# Minibinder design against a phage head-tail connector protein

The target is the phage gp6-like head-tail connector protein from Olivibacter sp. LS-1.

Target sequence: MYCNHRTYGMTVKVIEDVSSEPVSLAEVKKYMEVDFDDWDDVLNGLIKTMRSVAEKYCNLSLKPKKLSVSWKSIGDQPELPYGPVDEDSVTPTGTITANTEYTYDTGYELEEVPEEAKTAIKEMVHQAFDNRGDKTYDPNDIPPVAKMYLDRISRNLWL

Starting binder: SDDLTEEELEKRFRKALNRAIKYRELYKKNKGGDMAEYIKETFEYRLNKAIKYLIKLIKKRLQ

A model of the two together, with the target as the first chain:
């Protein structure tokens, strides 16, 4: 007799989010010592991208979002991804079952966004900007200083 | 599920509303600052959630 107790087949979707960023353009320009506006559109794009990279690395939401999640198979009860989760917002309520879509609110309130996350994003934007002409640069390869900050706040799921 | 109780809908409505009020006050403190647009958008995000729960609550009370 075969018994499959593994939770697997997770799918996550963003249902709603705040469209702007918890790290301002002004903060990034100050960090990089940039005092001109020519690159503002590029920097805004990089801020959005690096916030997303940091979120995936940490398993966190760095701004308010509504997510949905489902699993193909449920063994042990899973944790909801991309915390911090507002447990009161989870719909439907109760035990998580396979092939059911669960929606929930997640993400830090602005005053609670970890400073480590903001500093890491600024460093990641700086490095990506400095390397914007380098075809070998991998924006998903988090710089060591930024990784050090993100490791302090990462929300790891374990088996 | 779609079948949240009236009590649960009230709780979610009040939580969302209280969060929106906090962001409105934060906006007043930070008007004209670097984060003002983010704060305003987040206020609108939280307010819209409160409105959605209020509509569901009203519909449930009319059943």
């Amino acid at each position: 007799m075969y018994c499959n107790h593994r939770t697997y087949g997770m799918t996550v979707k963003v249902i709603e989010d705040v469209s702007s960023e918890p790290v301002s353009l002004a903060e990034v320009k100050k960090y990089m010592e940039v005092d001109f506006d020519d690159w503002d559109d590029v920097l805004n794009g990089l801020i959005k991208t690096m916030r997303s990279v940091a979120e995936k690395y940490c398993n966190l939401s760095l701004k308010p979002k509504k997510l949905s999640v489902s699993w193909k198979s449920i063994g042990d009860q899973p944790e909801l991804p991309y915390g911090p989760v507002d447990e009161d917002s989870v719909t439907p309520t109760g035990t998580i079952t396979a092939n059911t879509e669960y929606t929930y609110d997640t993400g830090y309130e602005l005053e609670e966004v970890p400073e480590e996350a903001k500093t890491a994003i600024k460093e990641m934007v700086h490095q990506a900007f400095d390397n914007r002409g380098d075809k070998t640069y991998d924006p998903n390869d988090i710089p060591p200083v930024a990784k050090m900050y993100l490791d302090r706040i990462s929300r790891n799921l374990w088996l | 599920s779609d079948d949240l109780t009236e009590e649960e809908l009230e709780k979610r409505f009040r939580k969302a509303l209280n969060r929106a009020i906090k962001y409105r006050e934060l906006y007043k403190k930070n008007k004209g600052g670097d984060m003002a647009e983010y704060i305003k958008e987040t206020f609108e995000y939280r307010l819209n959630k409160a409105i959605k729960y209020l509509i569901k609550l009203i519909k449930k009370r009319l059943q």

Nothing here is measured experimentally: all structures and binding effects are computed predictions.

## Variant 1

The edit is R to D at position 46, in binder helix 2, where arginine forms a salt bridge with target E109. The variant greatly underperforms the starting design in silico, so the start remains the current lead. No reliable binding pose emerges, plausibly because aspartate and E109 repel each other.

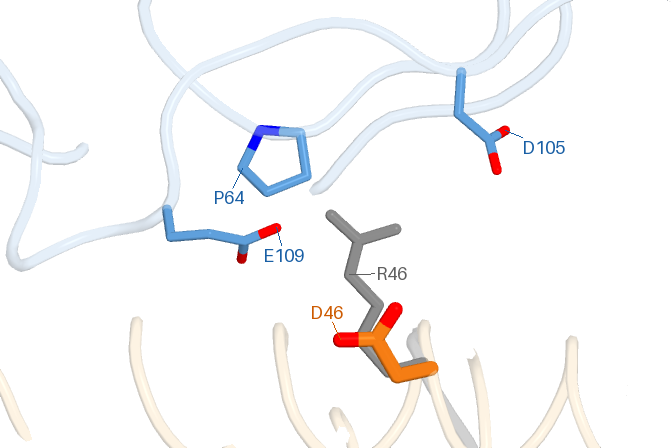
R to D at position 46, overlaid on the earlier pose near target P64, D105 and E109, with the old side chain gray, the new orange and target residues blue. Throughout, dashed lines are the polar contacts of just the one model drawn; the discussion ignores those that don't recur across predictions.

## Variant 2

The edits are S to Q at position 1, R to H at 12 and M to F at 35. Binder S1 grazes target T91, R12 hydrogen-bonds to the target's D88–T91 loop, and M35 rests against target P22, S24 and L110. The set is predicted to impair binding severely. F35 gains target V23 and E27, but H12 holds only D88. Shortening the arginine may cost more than the added packing repays.

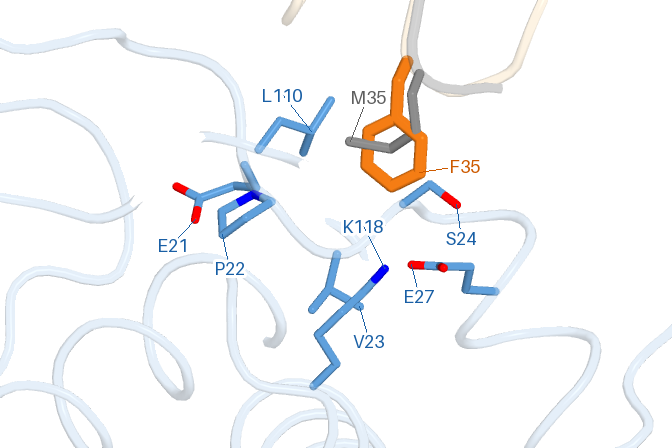
M to F at position 35, with target P22, V23, S24, E27 and L110.

## Variant 3

Y to F at position 45 removes a hydroxyl from helix 2. The tyrosine lies against target E16, D17, V18, P64 and K65 and hydrogen-bonds to the K66 backbone. This variant outperforms the start in silico and becomes the current lead. The ring keeps its packing partners without the hydrogen bond, suggesting that the hydroxyl does not repay the cost of shedding its water here.

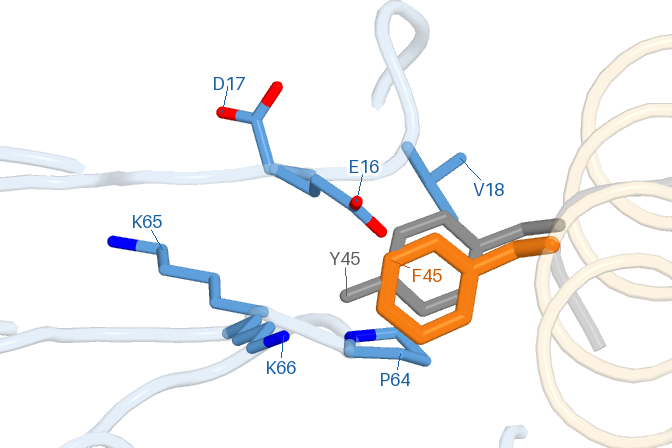
Y to F at position 45, among target E16–V18 and P64–K66.

## Variant 4

Helix 2 receives E to S at position 41, T to V at 42 and R to H at 46. Respectively, the old residues hydrogen-bond to target S19 and S20, skim V18 and P64, and pair with E109. The edits are predicted to improve binding, and all carry forward. Binder S41 makes only light contact, V42 packs against target V18 and P64, and H46 hydrogen-bonds to target E109. Valine probably suits its nonpolar neighbors better than threonine, though its contribution is not isolated.

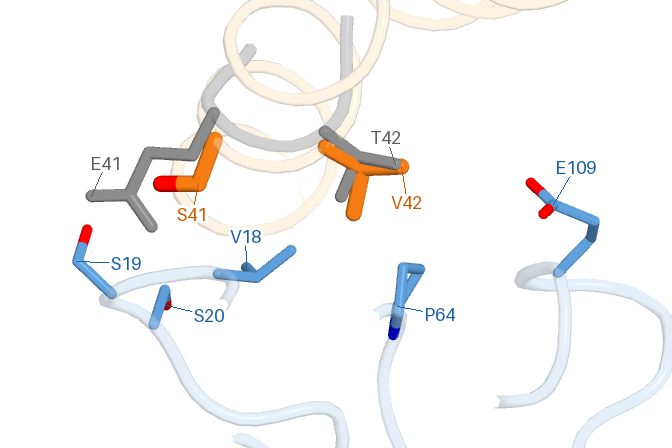
E to S at position 41 and T to V at 42, beside target V18–S20 and P64.

## Variant 5

F to L at position 45 replaces the ring lying across target E16–V18, P64 and K65. The variant underperforms the current lead in silico. Leucine reaches only V18 and P64, so it is probably too small to cover this patch.

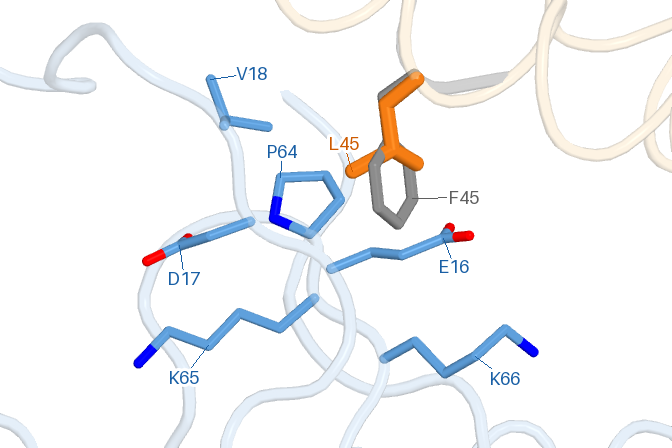
F to L at position 45, with target E16–V18 and P64–K66.

## Variant 6

This variant combines R to F at position 12, K to R at 15, M to H at 35 and F to Q at 45. In that order, the old residues engage the target's D88–T91 loop, acidic D86 and D88, P22, and the V18/P64 patch. The combination is predicted to impair binding greatly, and its placement is uncertain. Losing both arginine's hydrogen bonds and the ring at 45 is a plausible cause.

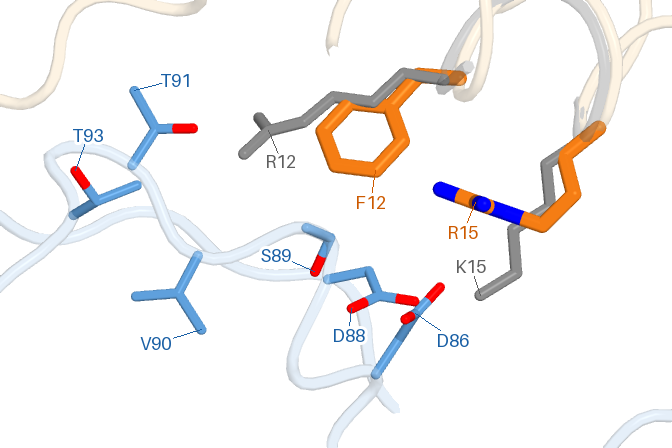
R to F at position 12 and K to R at 15, overlaid on the earlier pose near target D86 and D88–T91.

## Variant 7

The edit is R to W at position 12, in helix 1. Arginine hydrogen-bonds to target T91 and the backbone of D88, S89 and V90. In silico, tryptophan underperforms. It leans on target D86 and D88 without those bonds, and binder R19 loses its salt bridge to D86. The loop appears to prefer a long, flexible hydrogen-bond donor to aromatic bulk.

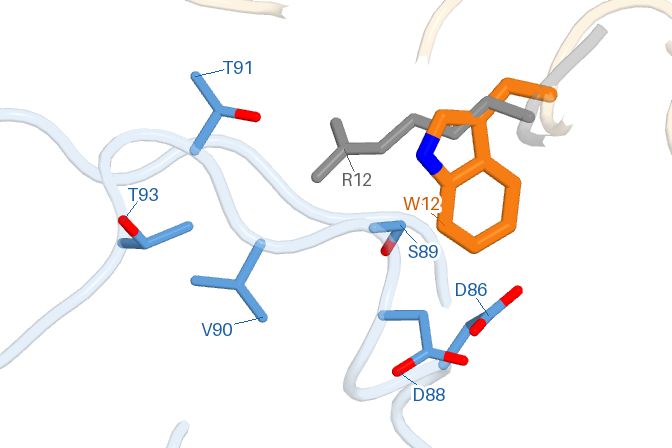
R to W at position 12, beside target D86 and D88–T91.

## Variant 8

The edits are R to E at position 19, E to N at 37 and Y to V at 38. Binder R19 pairs with target D86 and E109, E37 brushes target S20, and Y38 covers target V18, S20–P22, K63 and L110. The variant underperforms by a wide margin in silico, with no dependable pose. Charge reversal beside acidic residues and removal of a broadly packed ring could each contribute.

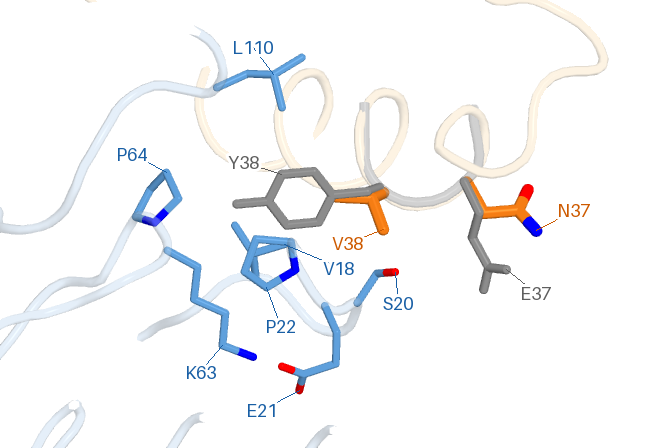
Y to V at position 38 and E to N at 37, overlaid on the earlier pose near target V18, S20–P22, K63 and L110.

## Variant 9

K to Y at position 11 accompanies N to R at 48 and K to Y at 52. Binder K11 and N48 lightly touch target D88 and E16, respectively, while K52 forms a salt bridge with E16. These edits are predicted to impair binding strongly. Y52 loses steady contact, yet R48 takes over the salt bridge and Y11 hydrogen-bonds to target D88. The contacts do not explain so large a drop.

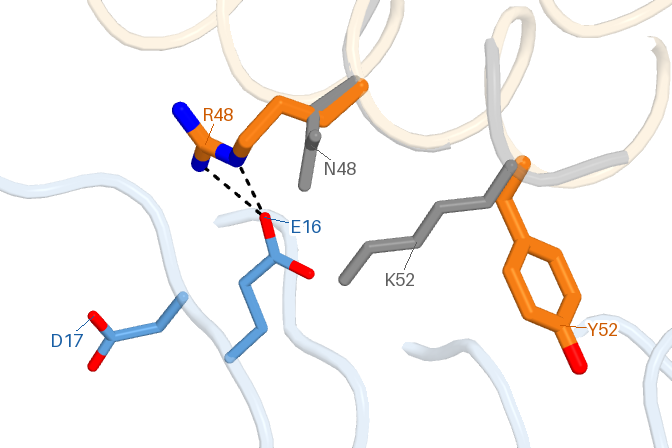
N to R at position 48 and K to Y at 52, near target E16 and D17.

## Variant 10

The edits are E to D at position 8, K to T at 22, F to R at 45 and K to E at 49. Binder E8 grazes target D88, the lysines pair with target E111 and D105, and F45 covers the target's V18/P64 patch. The variant badly underperforms in silico and cannot be placed reliably. Likely liabilities are a charge on that nonpolar patch and an acid facing D105.

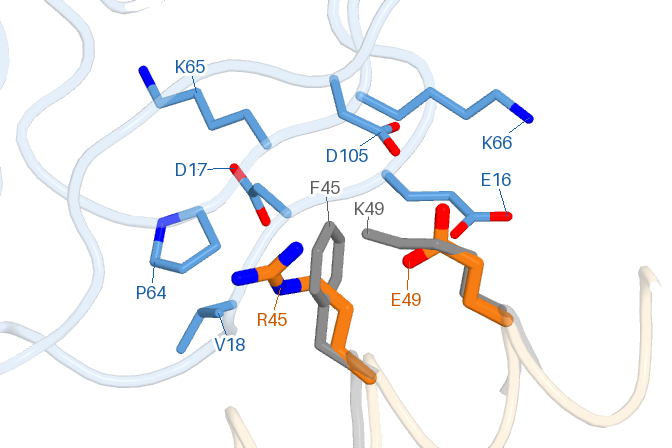
F to R at position 45 and K to E at 49, overlaid on the earlier pose near target V18, P64 and D105.

## Variant 11

This set is D to N at position 3, E to Q at 8, A to S at 16 and K to S at 49. Binder D3 and A16 have no stable target partner, E8 grazes target D88, and K49 pairs with target D105. The variant is predicted to improve binding and becomes the current lead. In the binder's N-terminal loop, N3 now packs against target P92 and hydrogen-bonds to T93, while binder L4 meets target T91. Q8, S16 and S49 make little or no contact. The new loop contacts may outweigh the salt bridges lost from binder positions 49 and 19, but no edit can be credited alone.

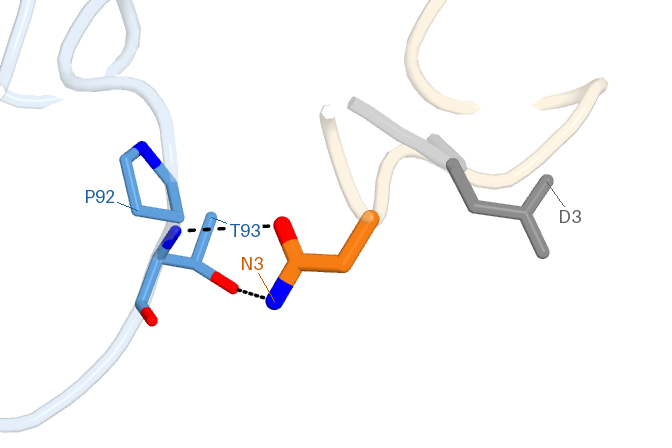
D to N at position 3, beside target P92 and T93.

## Variant 12

The edits are L to F at position 4, K to P at 15, E to D at 37 and I to F at 39. The old residues contact target T91, D86, S20 (faintly) and L110, respectively. Together the edits are predicted to impair binding. Both phenylalanines maintain packing, but P15 loses the D86 salt bridge and binder R12 loses its bonds to the target backbone. Proline may distort helix 1.

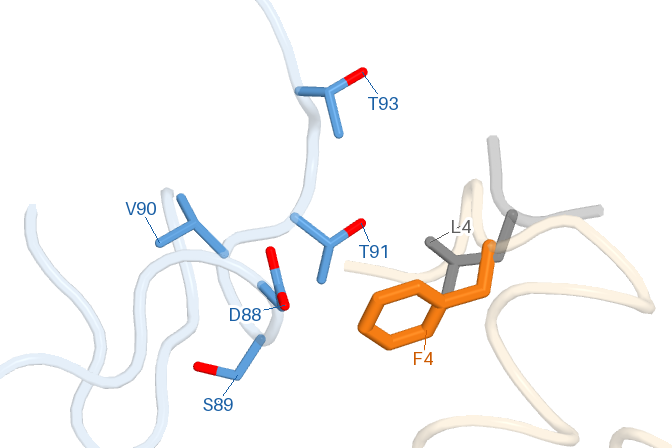
L to F at position 4, near target S89 and T91.

## Variant 13

R to H at position 19 shortens a helix 1 residue that packs and forms a salt bridge with target E109. Predicted binding is essentially unchanged, and the current lead stays. Histidine retains only the packing, so this salt bridge seems dispensable.

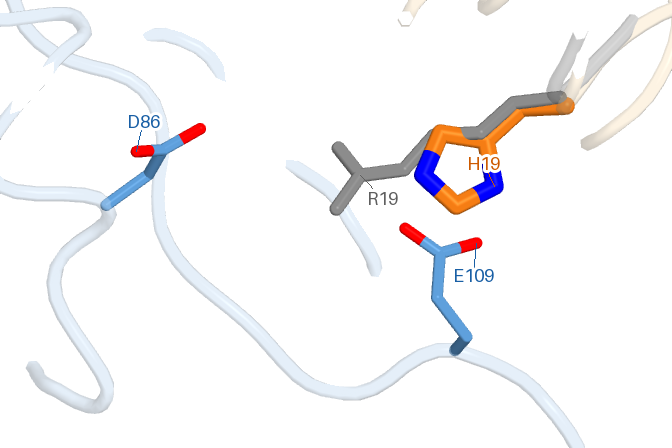
R to H at position 19, with target D86 and E109.

## Variant 14

N to T at position 3 joins K to R at 15, Y to I at 23 and I to Y at 39. Binder N3 holds target P92 and T93, and K15 pairs with target D86. Y23 and I39 pack against target L110, with Y23 also hydrogen-bonding to that residue's backbone and to target E109. In silico, the variant underperforms sharply. The D86 pairing and L110 packing survive, but the hydrogen bonds from positions 3 and 23 disappear, which may explain the decline.

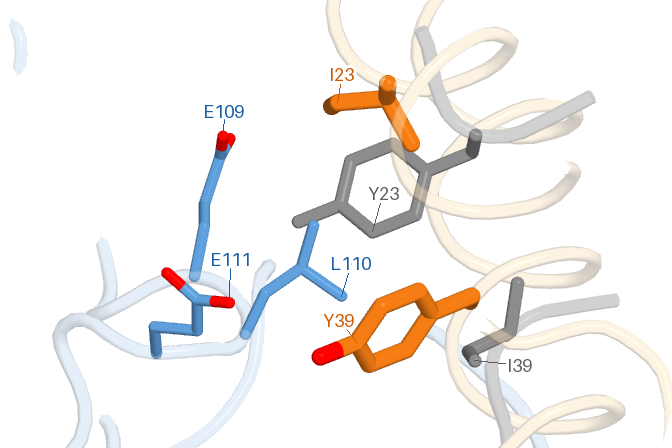
Y to I at position 23 and I to Y at 39, beside target E109–E111.

## Variant 15

The edits are N to H at position 3, K to I at 15 and F to Y at 45. The old residues engage target P92 and T93, D86, and the V18/P64 patch, respectively. The variant roughly matches the current lead in silico and is not kept. H3 retains only target P92, I15 loses contact, and Y45 adds hydrogen bonds to the target's K65 and K66 backbone. Gains and losses may cancel, and tyrosine's effect may depend on the surrounding sequence.

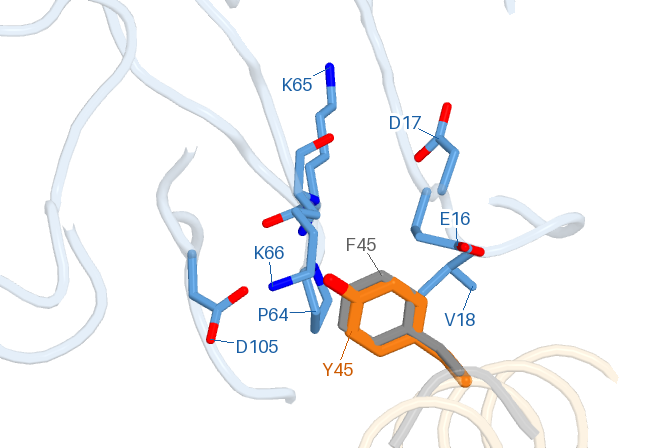
F to Y at position 45, among target E16–V18 and P64–K66.

## Variant 16

This variant carries N to T at position 3, R to N at 12, Y to F at 23 and F to Q at 45. Binder N3 and R12 hydrogen-bond along target D88–T93, Y23 bonds to target E109 and L110, and F45 covers the target's V18/P64 patch. The set is predicted to impair binding heavily. No convincing pose remains, possibly because several separate attachment points weaken at once.

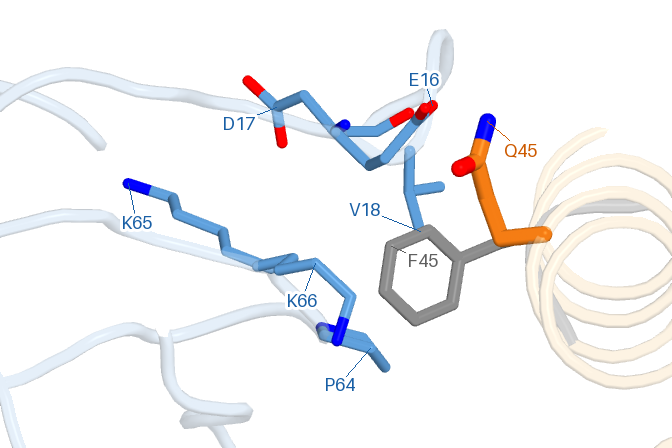
F to Q at position 45, overlaid on the earlier pose near target E16–V18 and P64–K66.

## Variant 17

V to A at position 42 trims a side chain resting on target V18 and P64. Predicted binding holds level, and the current lead keeps valine. Alanine still reaches V18, while binder M35 gains target S24 and L110. Valine's extra bulk therefore seems unnecessary.

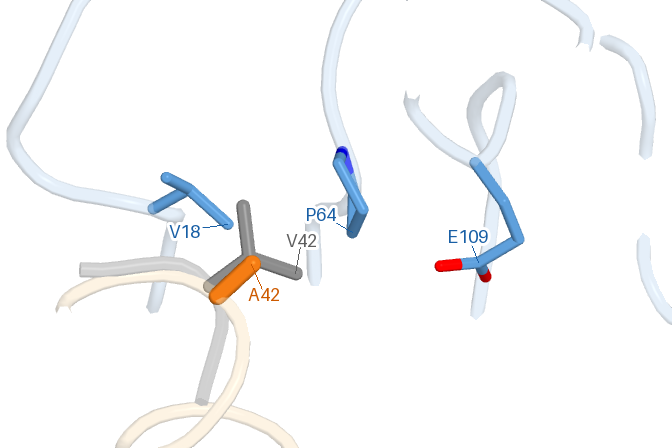
V to A at position 42, with target V18, P64 and E109.

## Variant 18

F to W at position 45 enlarges the ring against target E16–V18, P64 and K65. The variant underperforms the current lead in silico. Tryptophan gains target K66 and D105 but leaves E16, suggesting that the larger ring shifts into a poorer fit.

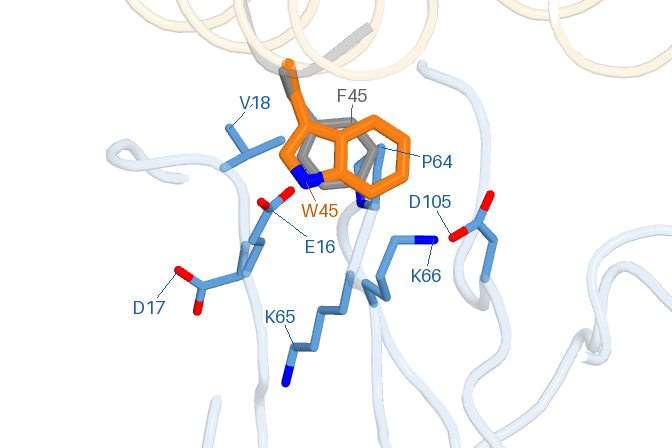
F to W at position 45, with target E16–V18, P64–K66 and D105.

## Design and interface preferences

Variant 11, which inherits the edits of variants 3 and 4, is the best overall and far outperforms the start in silico, with a confidently predicted interface.

Final binder: SDNLTEEQLEKRFRKSLNRAIKYRELYKKNKGGDMAEYIKSVFEFHLNSAIKYLIKLIKKRLQ

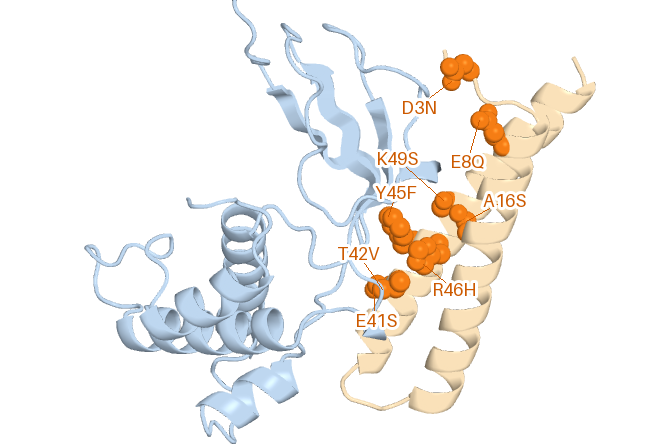
The final complex, with the target pale blue, the binder pale orange and side chains that differ from the start as orange spheres.

The predictions favor nonpolar packing from helix 2 onto target V18 and P64. Phenylalanine does best at binder position 45, ahead of leucine, tryptophan and, as a single edit, tyrosine. Either valine or alanine serves at 42. Binder Y38 covers a broad neighboring surface, although its importance is not tested alone.

Around this patch, the predictions favor hydrogen bonds: binder R12 to the target's D88–T91 loop and, on the evidence of combined edits, N3 to target T93 and Y23 and H46 to target E109. Some salt bridges, including those from binder positions 19 and 49, appear expendable.

The predictions argue against aspartate at 46 and tryptophan at 12. Combined edits also caution against other acids facing target D86, D105 or E109, polar or charged replacements for the ring at 45, and proline within helix 1.